User: The target is a MoaD family protein from Archaea.

Target sequence: MRVKVQLFATLRRFGKEFEVEGNSLEEILKKLAERLGEEFYREIFDENGKIRSDRIITVDGRNIKDERPKLKEGSVIAIFPPIAGG

Starting binder sequence: DSREEEVIERIESFLSPENRRKFRELAKEFFKLERKARKNRDDEEIRRKIIKVLAKIDDILDPLEDVDDPEAASAKAEFYKIIIEFLKELN

Computed backbone of the complex, before any changes:
């Protein structure tokens, strides 16, 4: 599946938008991190290689909090940084 | 909503006249869509539109990173706090 990844707020320092091919959210974000570098990887993944639970990630506008989303061709993934002091 | 208007006004003070108009229109659209989404939680078209509007807002707010005034960063942070709280609640 070919999907679009949009980065928001302070995450835009890595770029605004990317097209990535993958079959799962985890595969897509790992591929993107290989392209964008270790700093981006640490923004998304914890020390155990899991997607950080305090990130807001939406797939086609739906927050993925506790479930793996169903991706489709042309899905839009949006990633927001955590709320500081929140 | 007075909180919505206050946040818009804080950010507008750092924008060009053209970007003030664009930002105000987009921010009001976001708050309108936020209210619709809360009433129609299963409507994925509203959710997709929210993300599109937020992307346009973020395009306008990117230059605020270059403003050497802590109020610019504070105003931007408060707006994003509202957005993130909404996205967490809408789940």
């Amino acid at each position: 599946m070919r999907v679009k990844v949009q980065l928001f707020a302070t995450l835009r320092r890595f770029g605004k938008e990317f097209e990535v091919e993958g079959n799962s959210l985890e595969e897509i974000l790992k591929k993107l991190a290989e392209r964008l570098g270790e700093e981006f990887y640490r923004e998304i993944f914890d020390e155990n290689g899991k997607i950080r639970s305090d990130r807001i990630i939406t797939v086609d506008g739906r927050n993925i909090k506790d479930e793996r989303p169903k991706l489709k061709e042309g899905s839009v993934i949006a990633i927001f940084p955590p709320i500081a002091g929140g | 909503d007075s909180r919505e208007e206050e946040v818009i006004e804080r950010i507008e003070s750092f924008l060009s006249p053209e970007n003030r108009r664009k930002f105000r229109e987009l921010a009001k659209e976001f708050f309108k869509l936020e209210r619709k989404a809360r009433k129609n939680r299963d409507d994925e078209e509203i959710r997709r539109k929210i993300i599109k509007v937020l992307a346009k807002i973020d395009d306008i707010l990117d230059p605020l990173e270059d403003v050497d005034d802590p109020e610019a960063a504070s105003a931007k942070a408060e707006f994003y706090k509202i957005i993130i709280e909404f996205l967490k609640e809408l789940n």

Reply: All structures and binding outcomes here are computed by a model, not measured.

User: The first mutant carries p.Arg41Gln and p.Leu87Ala. Binder Arg41 grazes target Arg62, while Leu87 packs against target Ile56 and Phe80 and hydrogen-bonds to Asn63 through the backbone. Does this enhance binding?

Reply: No, predicted binding is reduced, so the starting design remains the reference. Gln41 still grazes target Arg62, but Ala87 only skims the leucine's partners, probably being too short for that hydrophobic patch.

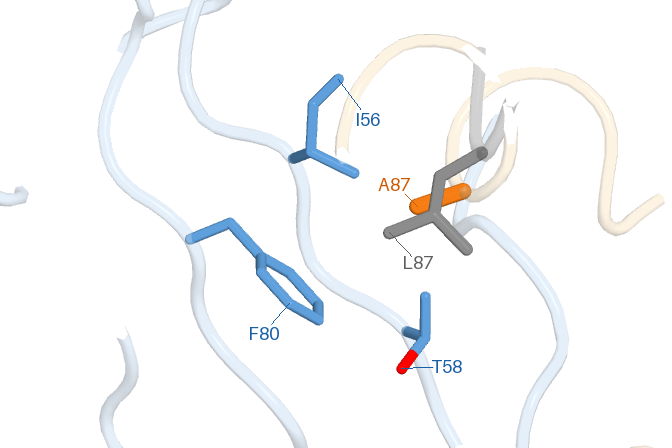
p.Leu87Ala beside target Ile56, Thr58 and Phe80, with the old side chain gray, the new one orange and target residues blue. In every panel, a dashed line is a polar contact in that particular model; the description keeps to bonds found in a majority of the models.

User: Binder Leu54 rests on target Phe80, and Ala55 on target Phe8, with a backbone hydrogen bond to Arg12. Verdict on p.Leu54Gly with p.Ala55Val?

Reply: Predicted to be detrimental. Val55 keeps target Phe8 but loses the hydrogen bond, and Gly54 leaves Phe80. Glycine removes packing and tends to destabilize helices, either of which could contribute.

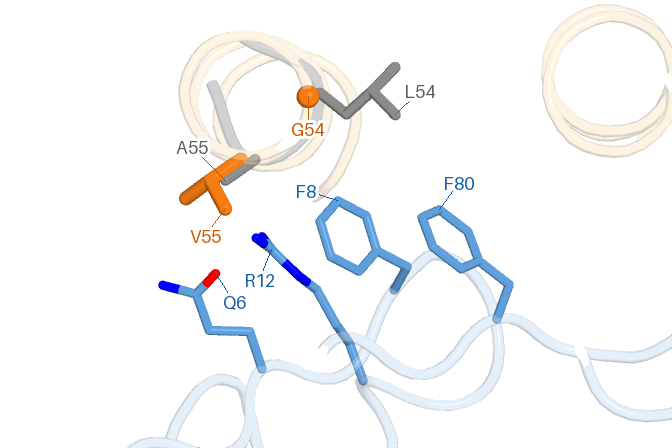
p.Leu54Gly and p.Ala55Val near target Phe8, Arg12 and Phe80.

User: Binder Ile84 touches target Ile83, and Lys88 target Ile56. With p.Ile84Leu and p.Lys88Ile, does the binder hold on any differently?

Reply: Not really; the prediction is about the same, and the reference stays. Leu84 adds target Ile56 and Phe80, and Ile88 keeps Ile56, yet the wider packing brings no net gain.

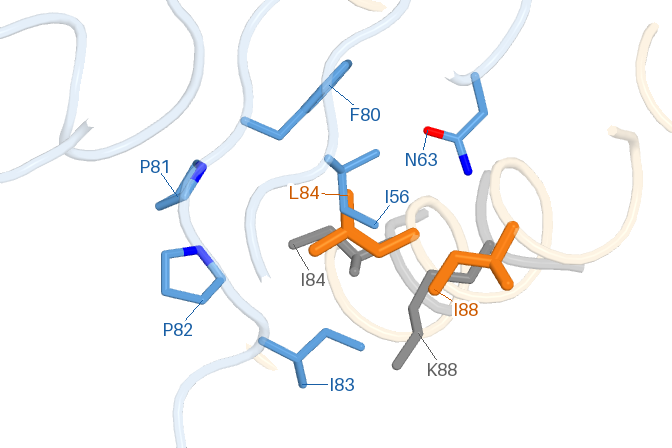
p.Ile84Leu and p.Lys88Ile near target Ile56, Phe80 and Ile83.

User: Does p.Ile84Leu enhance binding when paired with p.Asp1Ser, where the binder has no steady target contact?

Reply: Yes, predicted binding improves, and this becomes the reference. Leu84 again spans target Ile56, Phe80 and Ile83, while Ser1 makes no lasting contact. Leucine's reach is a plausible cause, and Ile88 may have offset it earlier, but neither mutant isolates it.

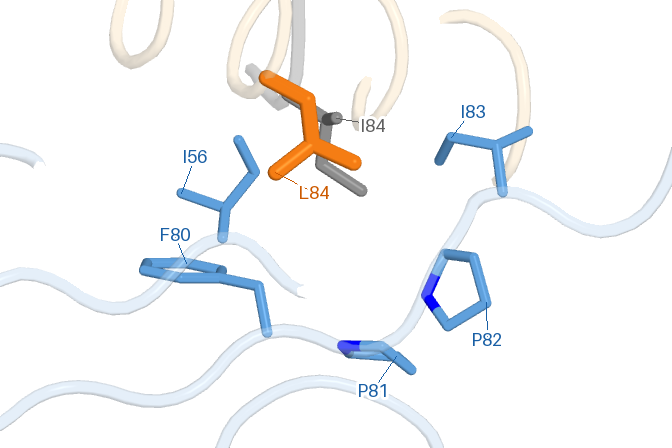
p.Ile84Leu beside target Ile56, Phe80 and Ile83.

User: Binder Arg47 lies against target Gly61 and the like-charged Arg62, hydrogen-bonding to the Gly61 backbone. Leu54 sits on target Phe80. Verdict on p.Arg47Thr with p.Leu54Phe?

Reply: Neutral in the model, so neither is kept. Thr47 escapes the like charge but loses the hydrogen bond, and Phe54 covers both target Phe8 and Phe80. Gains and losses may cancel.

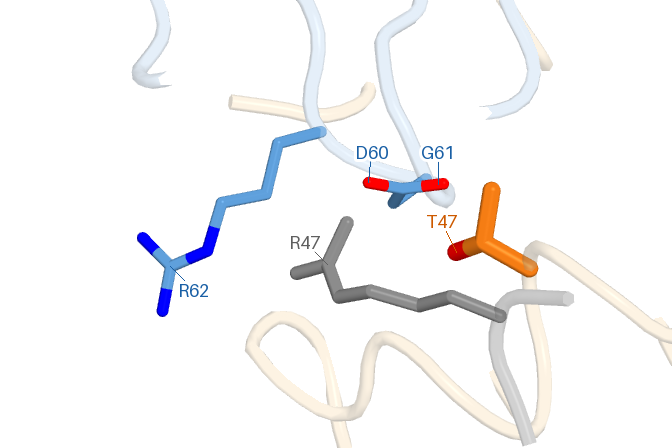
p.Arg47Thr near target Asp60, Gly61 and Arg62.

User: Binder Leu84 contacts target Ile56, Phe80 and Ile83, and Leu87 now contacts target Ile56, Thr58 and Phe80. Do p.Leu84Ile and p.Leu87Met change the hold?

Reply: Yes, it is predicted to loosen. Ile84 keeps the same partners, but Met87 leaves target Phe80 and only brushes its other neighbors. Flexible methionine may settle poorly on this patch.

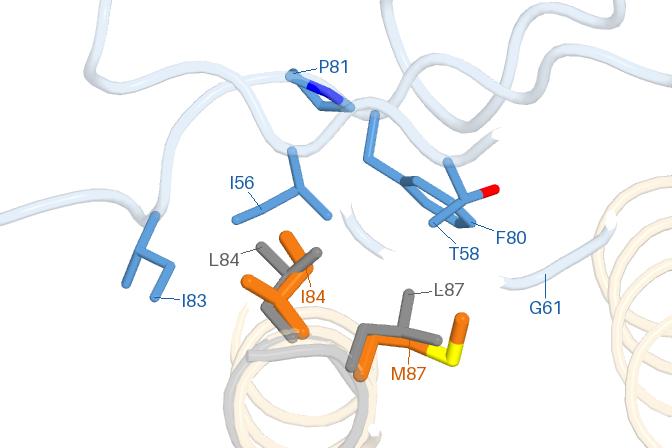
p.Leu84Ile and p.Leu87Met near target Ile56, Thr58, Phe80 and Ile83.

User: Binder Leu54 and Leu87 both lean on target Phe80. Does p.Leu54Ile with p.Leu87Phe enhance binding?

Reply: Yes, modelled binding is stronger, making this the reference. Ile54 reaches target Phe8 as well as Phe80. Phe87 covers target Ile56, Thr58 and Phe80, with a backbone hydrogen bond to Asn63. Fuller hydrophobic packing probably outweighs a lost salt bridge between binder Asp62 and target Arg12, though the credit cannot be divided.

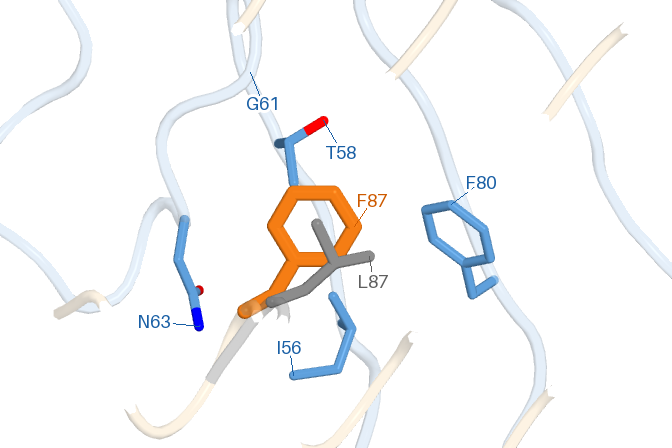
p.Leu87Phe beside target Ile56, Thr58, Asn63 and Phe80.

User: Binder Ile83 grazes target Phe80, next to the patch Phe87 covers. Verdict on p.Ile83Met with p.Phe87His?

Reply: Strongly detrimental, by prediction. Met83 has no steady contact, and His87 merely skims target Ile56 and Thr58. A smaller, polar ring seems ill suited to this largely nonpolar surface.

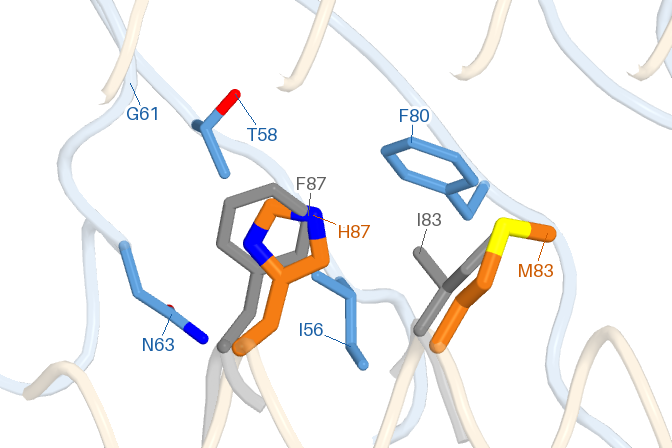
p.Ile83Met and p.Phe87His near target Ile56, Thr58 and Phe80.

User: Binder Ile54 spans target Phe8 and Phe80, and Phe87 spans target Ile56, Thr58 and Phe80. Do p.Ile54Val and p.Phe87Val alter the grip?

Reply: Yes, the computed grip weakens. Val54 retains only target Phe8, and Val87 only Phe80. The binder's C-terminus gains contacts, but these apparently cannot make up for the shorter side chains.

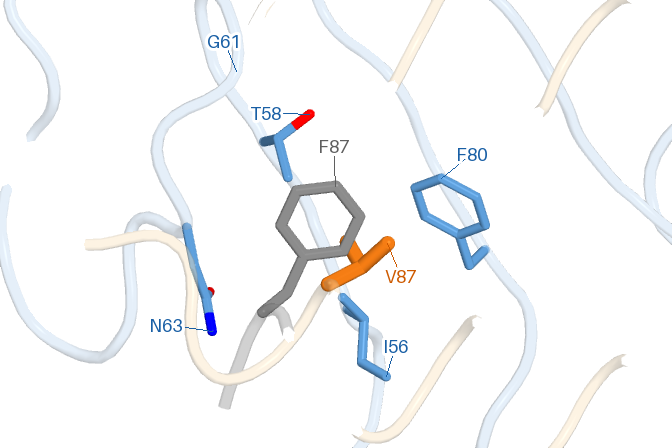
p.Phe87Val near target Ile56, Thr58 and Phe80.

User: Binder Ile51 nestles against target Gly61 and Ala78, and Glu65 grazes target Thr10. Does p.Ile51Arg with p.Glu65Tyr enhance binding?

Reply: No, predicted binding falls sharply. Arg51 trades those partners for target Val76 and a hydrogen bond to Gln6, while Tyr65 has no steady contact. A long, charged side chain probably fits badly where isoleucine sat.

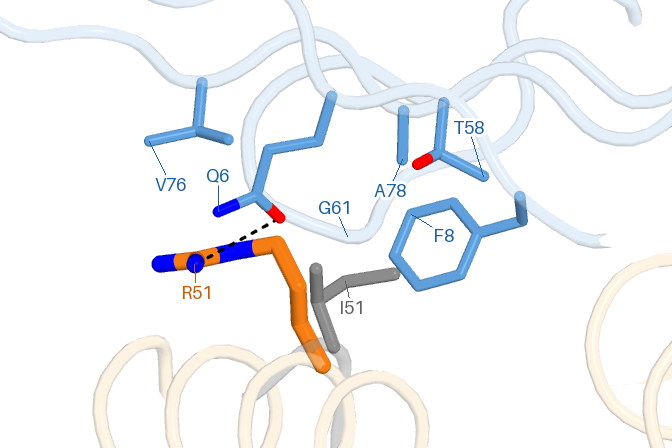
p.Ile51Arg near target Gln6, Gly61, Val76 and Ala78.

User: Binder Asp43 has no steady target contact, and Tyr80 touches target Ala9 and Ile83. Verdict on p.Asp43Ser with p.Tyr80His?

Reply: Predicted to be beneficial, and both enter the reference. Ser43 stays off the interface, and His80 keeps only target Ala9. Binder Ile83 now packs against target Phe80, and the salt bridge to target Arg12 passes from binder Asp58 to Asp62. These shifts do not clearly explain the gain.

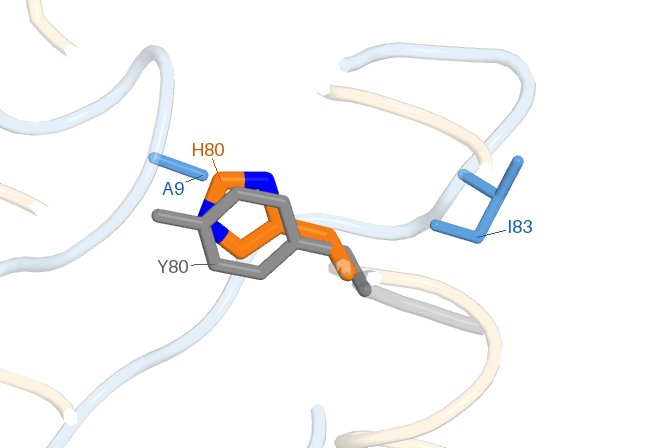
p.Tyr80His beside target Ala9 and Ile83.

User: Binder Lys22 lies away from the interface, while Phe87 covers target Ile56, Thr58 and Phe80. Is the hold different with p.Lys22Glu and p.Phe87Leu?

Reply: Yes, the model has it losing hold. Glu22 makes no steady contact. Leu87 gives up target Thr58 and the Asn63 hydrogen bond, and binder Ile83 slips off target Phe80. This suggests the aromatic ring fills the site better.

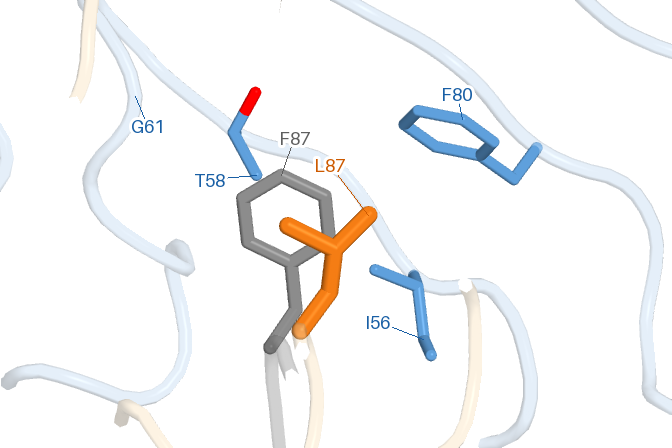
p.Phe87Leu near target Ile56, Thr58 and Phe80.

User: Binder Asp58 hydrogen-bonds to the backbone of target Ala9 and rests against Arg12. Binder Asp69 has no steady contact. Does p.Asp58Glu with p.Asp69Asn enhance binding?

Reply: No, predicted binding is essentially unaltered, and the reference stands. Glu58 keeps the hydrogen bond, adding a salt bridge to target Arg12 and packing against Phe8. Asn69 stays clear. Either carboxylate seems able to serve here.

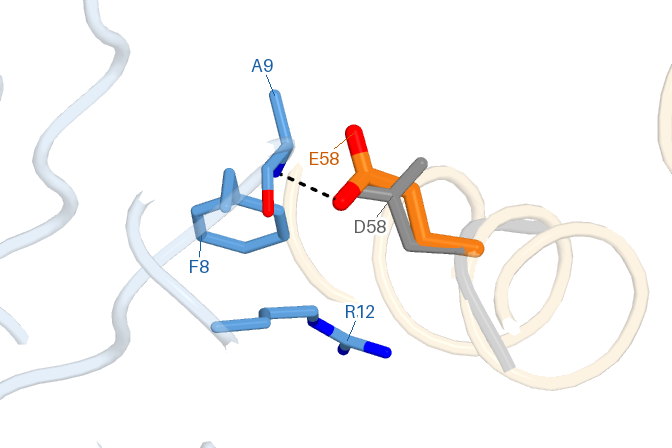
p.Asp58Glu near target Phe8, Ala9 and Arg12.

User: Binder Arg41 grazes target Arg62, and Ile51 sits against target Gly61 and Ala78. Verdict on p.Arg41Tyr with p.Ile51Trp?

Reply: Severely detrimental in the prediction. Tyr41 has no steady contact. Trp51 touches target Phe8, Thr58, Ala78 and Phe80, but binder Ile54 loses target Phe80, and binder Arg48 its salt bridge to target Asp60. The bulky ring may crowd out its neighbors.

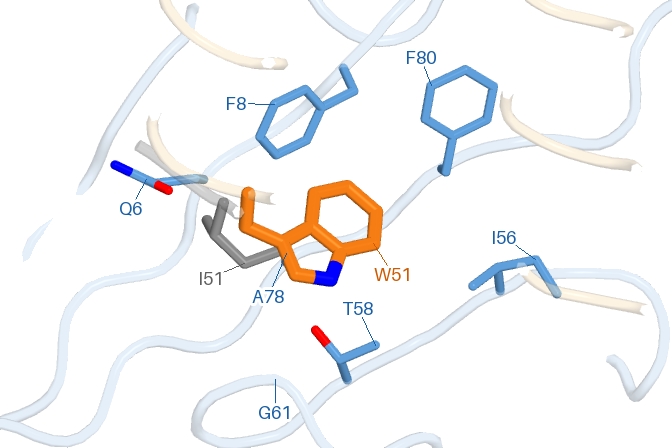
p.Ile51Trp near target Phe8, Thr58, Ala78 and Phe80.

User: Binder Asp58 bonds to the backbone of target Ala9, while Lys76 has no steady contact. Do p.Asp58Ala and p.Lys76Arg affect the hold?

Reply: Yes, the predicted hold is much weaker. Arg76 reaches target Ala84, but Ala58 only brushes Ala9, and binder Glu44 and Arg48 stop packing against target Asp60. Losing the hydrogen bond, which both aspartate and glutamate supply, may unseat this helix.

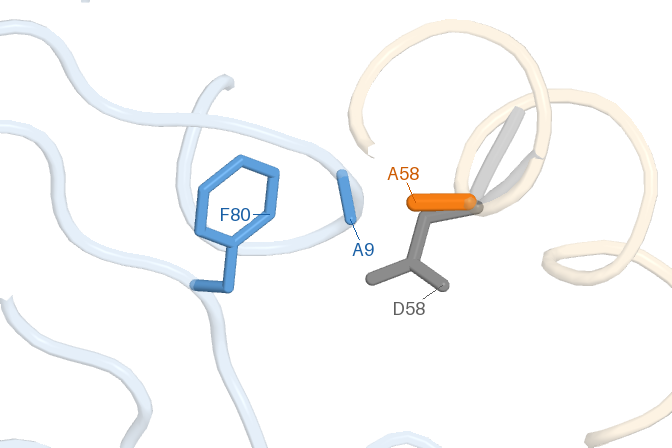
p.Asp58Ala near target Ala9 and Phe80, with the old binder laid onto the new pose.

User: Binder Asp42 forms a salt bridge with target Arg62, and Phe87 covers target Ile56, Thr58 and Phe80. Does p.Asp42Tyr with p.Phe87Thr enhance binding?

Reply: No, computed binding drops steeply. Tyr42 loses the salt bridge, and the small, polar Thr87 keeps only target Ile56 and Phe80. Both losses could matter.

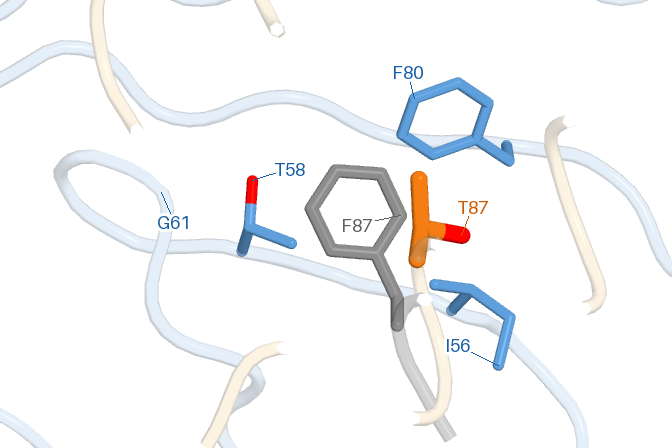
p.Phe87Thr near target Ile56, Thr58 and Phe80.

User: Which design is best overall, and what does this target want?

Reply: The reference carrying p.Asp1Ser, p.Asp43Ser, p.Leu54Ile, p.Tyr80His, p.Ile84Leu and p.Leu87Phe is predicted to bind far better than the start, with a confidently modelled interface.

Final binder sequence: SSREEEVIERIESFLSPENRRKFRELAKEFFKLERKARKNRDSEEIRRKIIKVIAKIDDILDPLEDVDDPEAASAKAEFHKIILEFFKELN

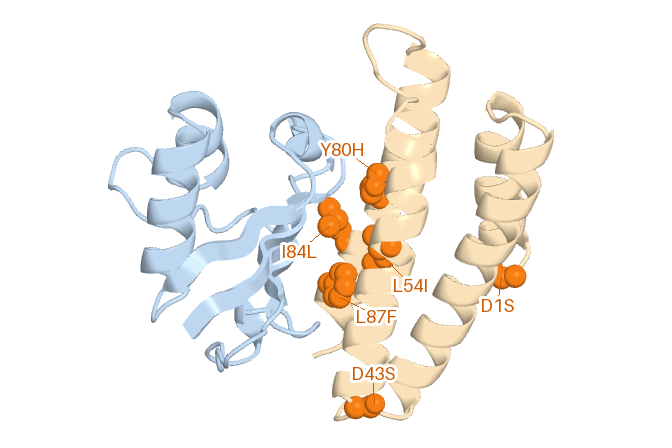
The final complex, with the target pale blue, the binder pale orange and side chains that differ from the start as orange spheres.

The predictions favor hydrophobic cover over the target's strand residues Phe8, Ile56, Thr58, Ala78 and Phe80. On the binder, that means a medium-sized aliphatic residue at 51, isoleucine or a similarly substantial hydrophobe at 54, leucine at 84 and phenylalanine at 87.

Around this core, they favor a carboxylate at binder position 58 for the backbone of target Ala9. The best design also pairs binder Asp59 and Asp62 with target Arg12, and binder Asp42 with target Arg62.

They argue against charge or great bulk at 51, glycine or valine at 54, alanine at 58, and smaller, polar or flexible replacements for Phe87. Because every mutant pairs two substitutions, these preferences are inferences, best supported at 87, and extra contacts alone do not ensure better predicted binding.